What makes a nanobody better against the ChsH2 C-terminal OB-fold domain? A mutation-by-mutation walkthrough

The target was the ChsH2 C-terminal OB-fold domain-containing protein from Mycobacteriales: MSMSSAEPALYQVDSRGVPILYGARDSTGFVSFPYQGAGSLLTGEDGTALRRVRLSGRGRIVARATVHRHPAGDIAVPFTVASIVLEEGPLVRGILAGAGYGAVGDNVRATTVAVPESGNTVCELRFEVVSEEGPR
The binder was a 118-residue nanobody, numbered sequentially along the chain rather than by an antibody scheme: QVKLEESGGGLVQAGGSLRLSCAASGRNFELLNFGWFRQTPGKERELVAAITALFGRTHYADSVKGRFTISRDNAKSTVYLQMNSLKPEDTAVYYCAAKDPFINRFYWGPGTQVTVSS

Structures here were modelled, and every effect on binding comes from a computed score of the interface; nothing was measured at the bench.

The site on the target was a mostly greasy strand surface (F30, V62, V85, L91) with L42 on a nearby loop and charged residues around it, notably R25, R60, E87 and E88. In the starting model, the binder's CDR2 covered the E87 side: T52 hydrogen-bonded to the backbone of E87, L54 lay against R60 and V85, F55 covered G59, R60, L86 and E87, and R57 formed a salt bridge with E87. From CDR1, N33 hydrogen-bonded to the backbone of G89. In CDR3, K99 and F106 met F30, and F102 met L91. Each candidate below was compared with the baseline, meaning the best design up to that point.

The first candidate carried T52I, in CDR2. It was expected to hurt binding badly, so the baseline stayed as it was. T52 had hydrogen-bonded to the backbone of target E87 and rested on E88 and G89; the model found no reliable placement for I52. A likely reason is that isoleucine, being purely hydrocarbon, cannot replace that hydrogen bond.

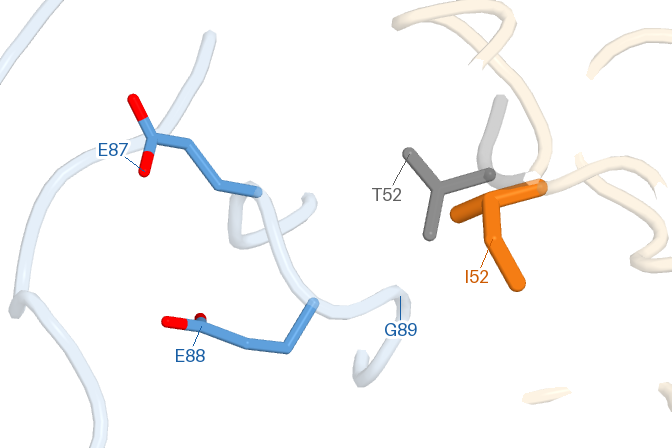
Binder mutation T52I near target residues E87, E88 and G89, with the old side chain in gray, the new one in orange and the target in blue. Throughout, dashed lines are the polar contacts of just the one model drawn; the discussion ignores those that don't recur across predictions.

Next came G35F/R57E, one mutation in CDR1 and one in CDR2. The pair was expected to hurt severely, and the baseline was kept. G35 had only grazed target F30, while R57 had paired with E87; neither new side chain was placed with confidence. Glutamate facing E87 puts like charges together, which probably contributed, but the bulky F35 could have done harm too, and the pair can't separate them.

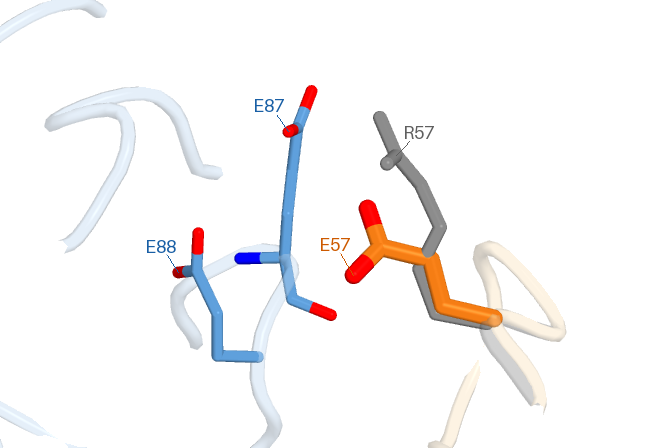
Binder mutation R57E laid onto the earlier design's pose, near target residues E87 and E88.

F106I, in CDR3, was tested alone. It was expected to help, and it became the new baseline. Both side chains sat against target T28 and F30, so the contact list barely moved, apart from N33 now also touching G89. Perhaps the smaller, still greasy isoleucine fitted this spot better than the phenylalanine ring, though the contacts alone don't prove it.

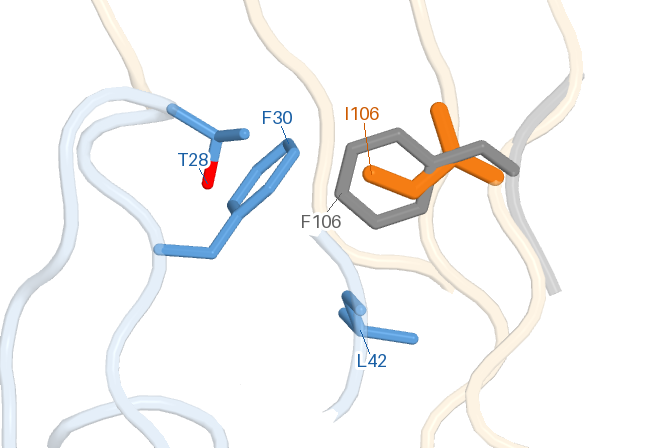
Binder mutation F106I near target residues T28, F30 and L42.

F34L/P101V joined a CDR1 mutation to a CDR3 one. Binding was expected to improve by a large margin, and both mutations were carried forward. Residue 34 brushed F30 before and after. P101 had only skimmed G89 and L91, whereas V101 settled against V85 and L91. That new greasy contact is a plausible source of the gain, but F34L came along with it and its share is unknown.

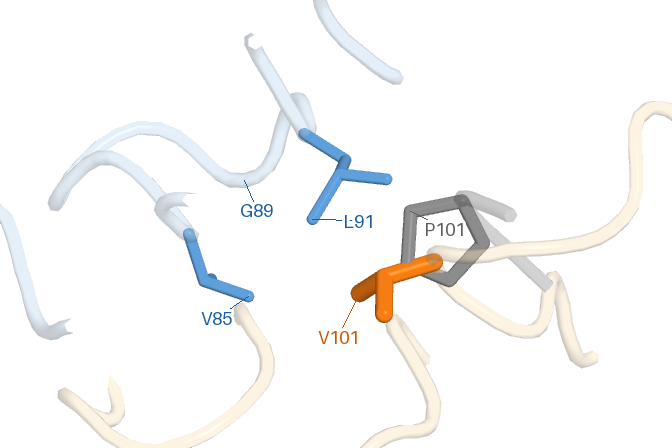
Binder mutation P101V near target residues V85, G89 and L91.

T52V/F102R changed CDR2 and CDR3 together. It was expected to hurt a great deal, so the baseline held. V52 kept G89 but lost the hydrogen bond to E87's backbone and the contact with E88. F102 had been covering V62 and L91, and R102 merely grazed L91. A charged side chain suits a greasy patch poorly, so both changes may have cost something, despite F55 picking up V85.

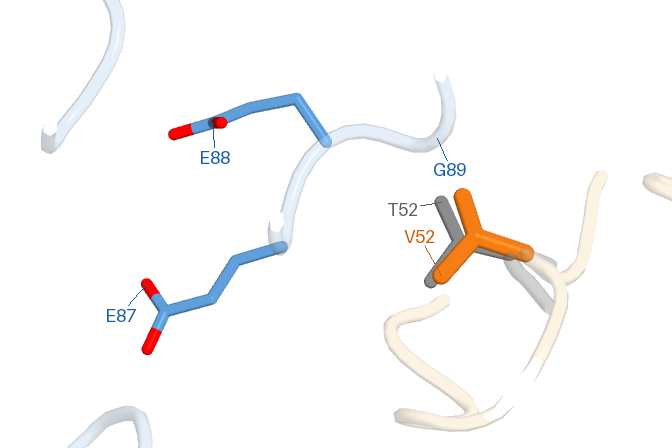
Binder mutation T52V near target residues E87, E88 and G89.

T52I/L54Y placed two mutations close together in CDR2. The prediction was again a heavy loss, and neither was kept. The baseline's T52 contacts and L54's hold on R60 and V85 gave way to side chains the model could not place reliably. T52I had already looked harmful alone, so this candidate says little about tyrosine at 54.

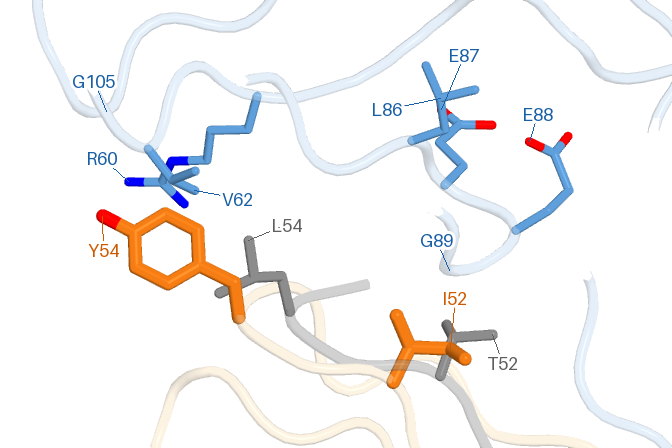
Binder mutations T52I and L54Y near target residues including R60, V62, E87 and G89.

F55W/H59Q, also in CDR2, was expected to hurt, and the baseline remained. W55 held on to G59, R60 and E87, added N107 and a hydrogen bond to the backbone of V85, but lost L86. Q59 swapped H59's contact with R25 for a hydrogen bond to the same residue. On paper that looks like a fair trade, so the contacts don't explain the drop.

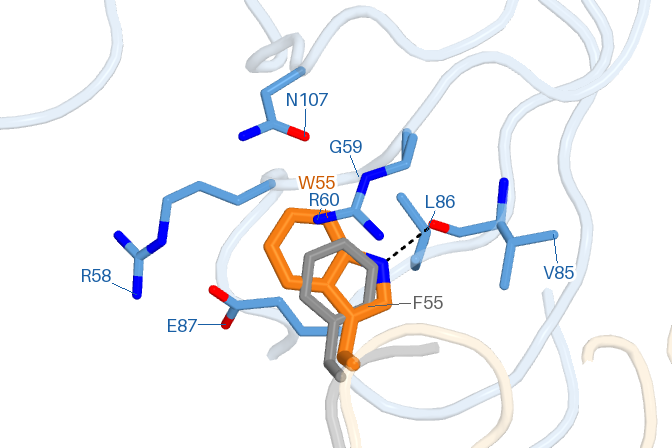
Binder mutation F55W near target residues including G59, R60, V85, E87 and N107.

F102W/R105E put two mutations in CDR3. It was expected to help, and both entered the baseline. F102 had touched V62 and L91; W102 kept those and reached A63 and S83 as well. Residue 105 grazed L42 either way. The larger aromatic surface of tryptophan is the likelier contributor, although R105E was never tested apart from it.

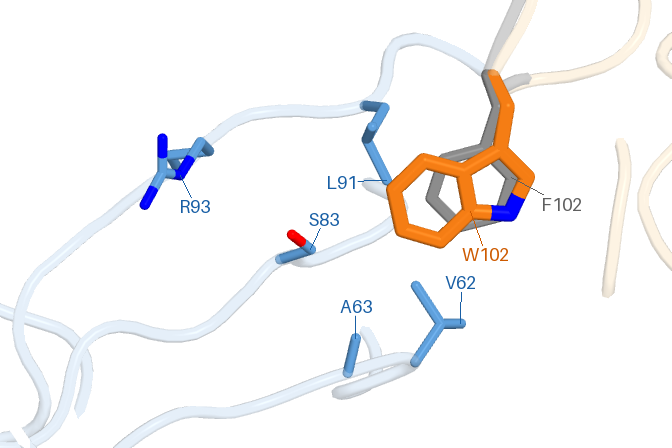
Binder mutation F102W near target residues V62, A63, S83, L91 and R93.

V101R/I106N swapped two greasy CDR3 residues for polar ones. It was expected to hurt severely, leaving the baseline unchanged. V101 had been resting on V85 and L91, and I106 on T28, F30 and L42; neither replacement got a dependable position. A charge and a polar amide are poor matches for those greasy neighbours, which probably explains the result, without showing which mutation mattered more.

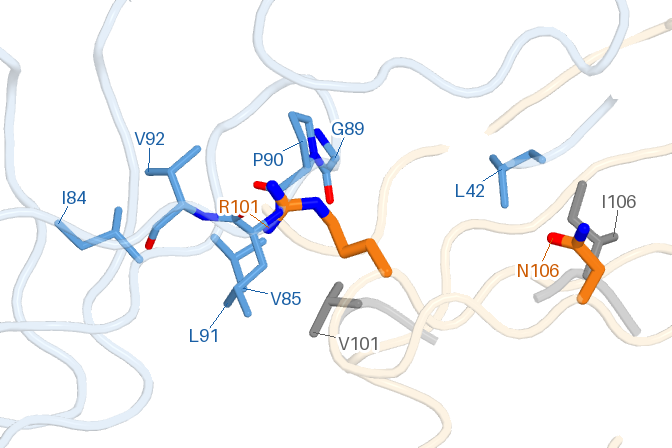
Binder mutations V101R and I106N laid onto the earlier design's pose, near target residues including L42, V85, G89 and L91.

T52S/K99S made one change in CDR2 and one in CDR3. A strong loss was expected, and the baseline stood. S52 kept the hydrogen bond to E87's backbone and the contact with E88 but lost G89. S99 still met F30 but no longer L42, and V101 let go of L91. The shorter side chains probably left gaps; evidently, keeping the hydrogen bond was not enough to rescue this pair.

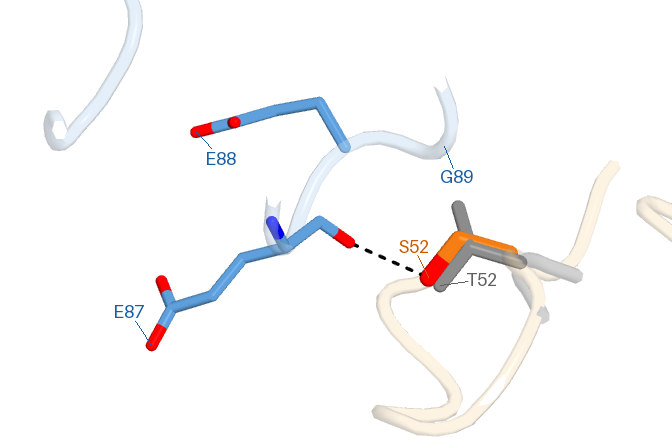
Binder mutation T52S near target residues E87, E88 and G89.

L34I/F55I was expected to hurt badly, so neither mutation was adopted. I34 brushed F30 just as L34 had. F55 had spanned G59, R60, L86 and E87, while I55 reached only G59 and E87, even as T52 gained a contact with E87. Losing the broad aromatic ring is the more likely cause, given how little changed around residue 34.

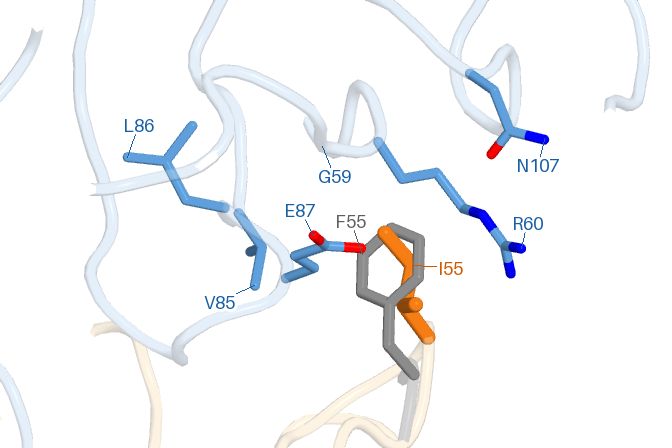
Binder mutation F55I near target residues including G59, R60, L86 and E87.

L54I/V101L made two subtle swaps between greasy residues, and the expected effect was a large loss. The baseline was retained. Both new side chains kept their partners: I54 touched R60 and V85, and L101 touched V85 and L91. Contacts slipped elsewhere, with L47 losing G29, K99 losing L42 and W102 losing A63. The altered side-chain shapes may have disturbed the fit, but the contacts give only a partial explanation.

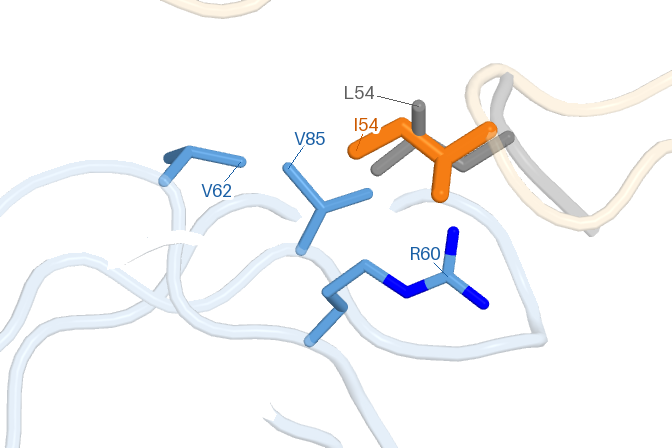
Binder mutation L54I near target residues R60, V62 and V85.

L34I/R57K was expected to make almost no difference, and the baseline was left alone. Residue 34 still brushed F30. K57 stayed against E87, though the salt bridge was no longer seen in the model. Lysine keeps the positive charge, which may be why this swap was tolerated.

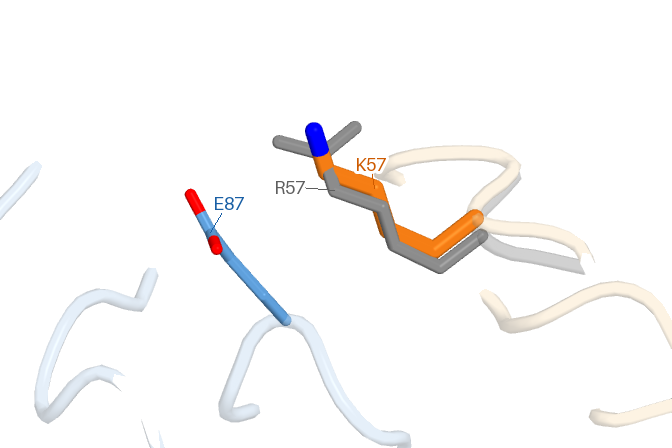
Binder mutation R57K near target residue E87.

G56A, a lone CDR2 mutation, was expected to be neutral, and it was not carried forward. Neither G56 nor A56 had a steady contact with the target, so one extra methyl group there had little to gain or lose.

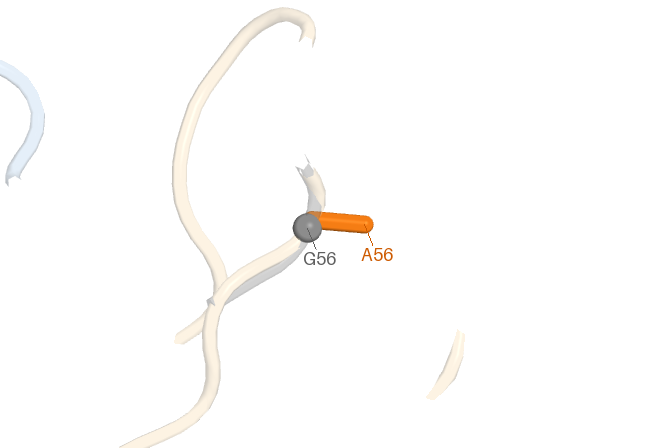
Binder mutation G56A, with no target residue close enough to be drawn.

V101Q/I103T, both in CDR3, was expected to hurt, and the baseline kept its place. Q101 held L91 and gained a hydrogen bond to the backbone of G89, but gave up V85. Residue 103 had no steady contact before or after, and I106 lost L42. The polar glutamine probably suited this greasy spot less well than valine, though I103T may also have played a part.

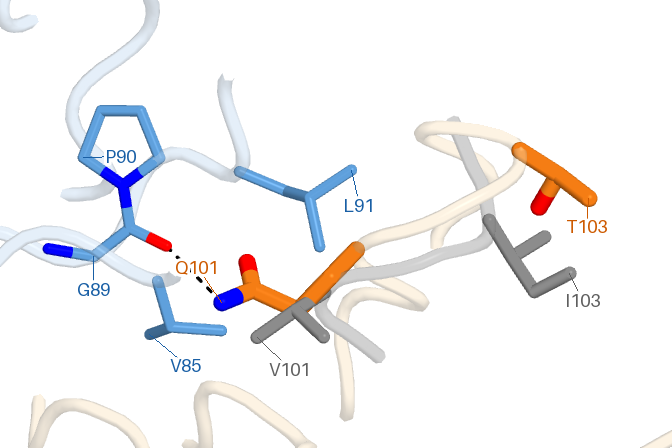
Binder mutations V101Q and I103T near target residues V85, G89, P90 and L91.

G35R/A50T changed CDR1 and the start of CDR2. It was expected to hurt severely, so the baseline did not move. R35 actually gained ground, with a hydrogen bond to the backbone of G29 and contact with F30. T50 lost A50's light touch on F30, while L47 lost G29, H59 lost R25 and K99 lost L42. Adding bulk here may have pushed neighbouring residues out of place.

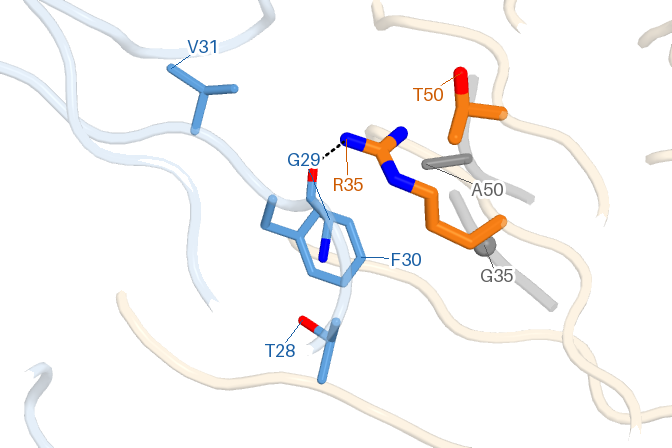
Binder mutations G35R and A50T near target residues T28, G29, F30 and V31.

L54F/I106R spanned CDR2 and CDR3. The prediction was a steep loss, and the baseline survived. L54's contacts with R60 and V85, and I106's with T28, F30 and L42, were replaced by side chains without a trustworthy placement. Arginine's charge is a poor match for F30 and L42, but the larger ring at 54 may share the blame.

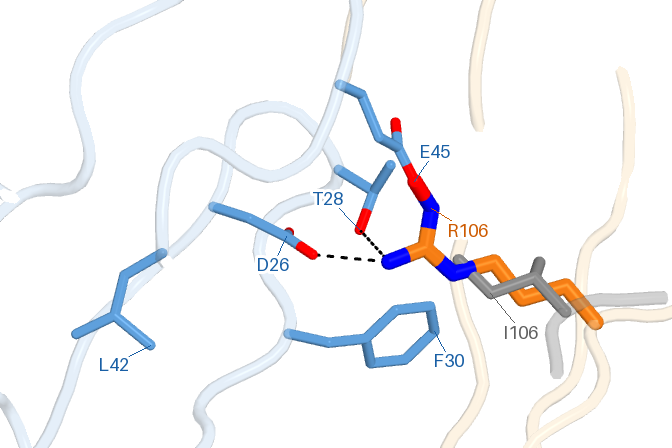
Binder mutation I106R near target residues including T28, F30, L42 and E45.

L34I/T52L was expected to hurt, and neither mutation was kept. L52 touched only E88, losing G89 and the hydrogen bond to E87's backbone. L47 also lost G29, H59 lost R25 and I106 lost L42. Leucine's inability to make that hydrogen bond is a reasonable explanation, since residue 34 hardly changed its contact.

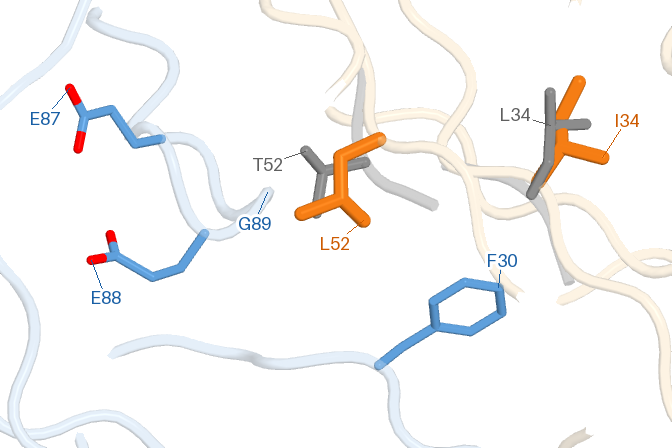
Binder mutations L34I and T52L near target residues F30, E87, E88 and G89.

The overall best was therefore the baseline carrying F34L, P101V, F102W, R105E and F106I, predicted to bind far better than the start: QVKLEESGGGLVQAGGSLRLSCAASGRNFELLNLGWFRQTPGKERELVAAITALFGRTHYADSVKGRFTISRDNAKSTVYLQMNSLKPEDTAVYYCAAKDVWINEIYWGPGTQVTVSS

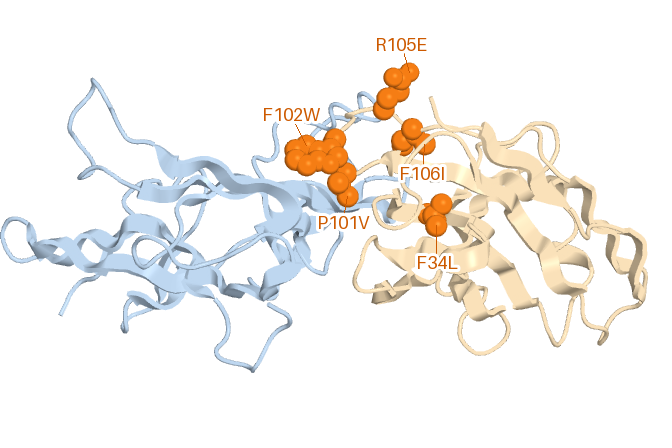
The whole final complex, with the target in pale blue, the binder in pale orange and the side chains that differ from the start as orange spheres.

So what does this target want from a binder? The predictions favor greasy side chains from CDR3 over its greasy strands. Position 106 did best with isoleucine, ahead of phenylalanine, and the candidates with asparagine or arginine there fell hard. Position 101 looked best as valine; arginine, leucine and glutamine all appeared in losing pairs, so their individual costs are uncertain. Position 102 seems to want a broad aromatic, with tryptophan the best seen, and arginine is best avoided.

In CDR2, keep T52: it combines a hydrogen bond to E87's backbone with contacts to E88 and G89. Isoleucine failed there on its own, and valine, serine and leucine all fell in pairs. Keep L54 and F55 as well, with the caution that their replacements were only ever tested alongside other mutations. Position 57 should carry a positive charge to face E87; lysine appeared tolerable, while glutamate is a poor bet. G56 has some freedom, and swapping leucine for isoleucine at 34 seems to matter little. Above all, avoid putting charge against the greasy patch, and don't assume that a new hydrogen bond will repay lost fit: several candidates gained one and were still predicted to bind worse.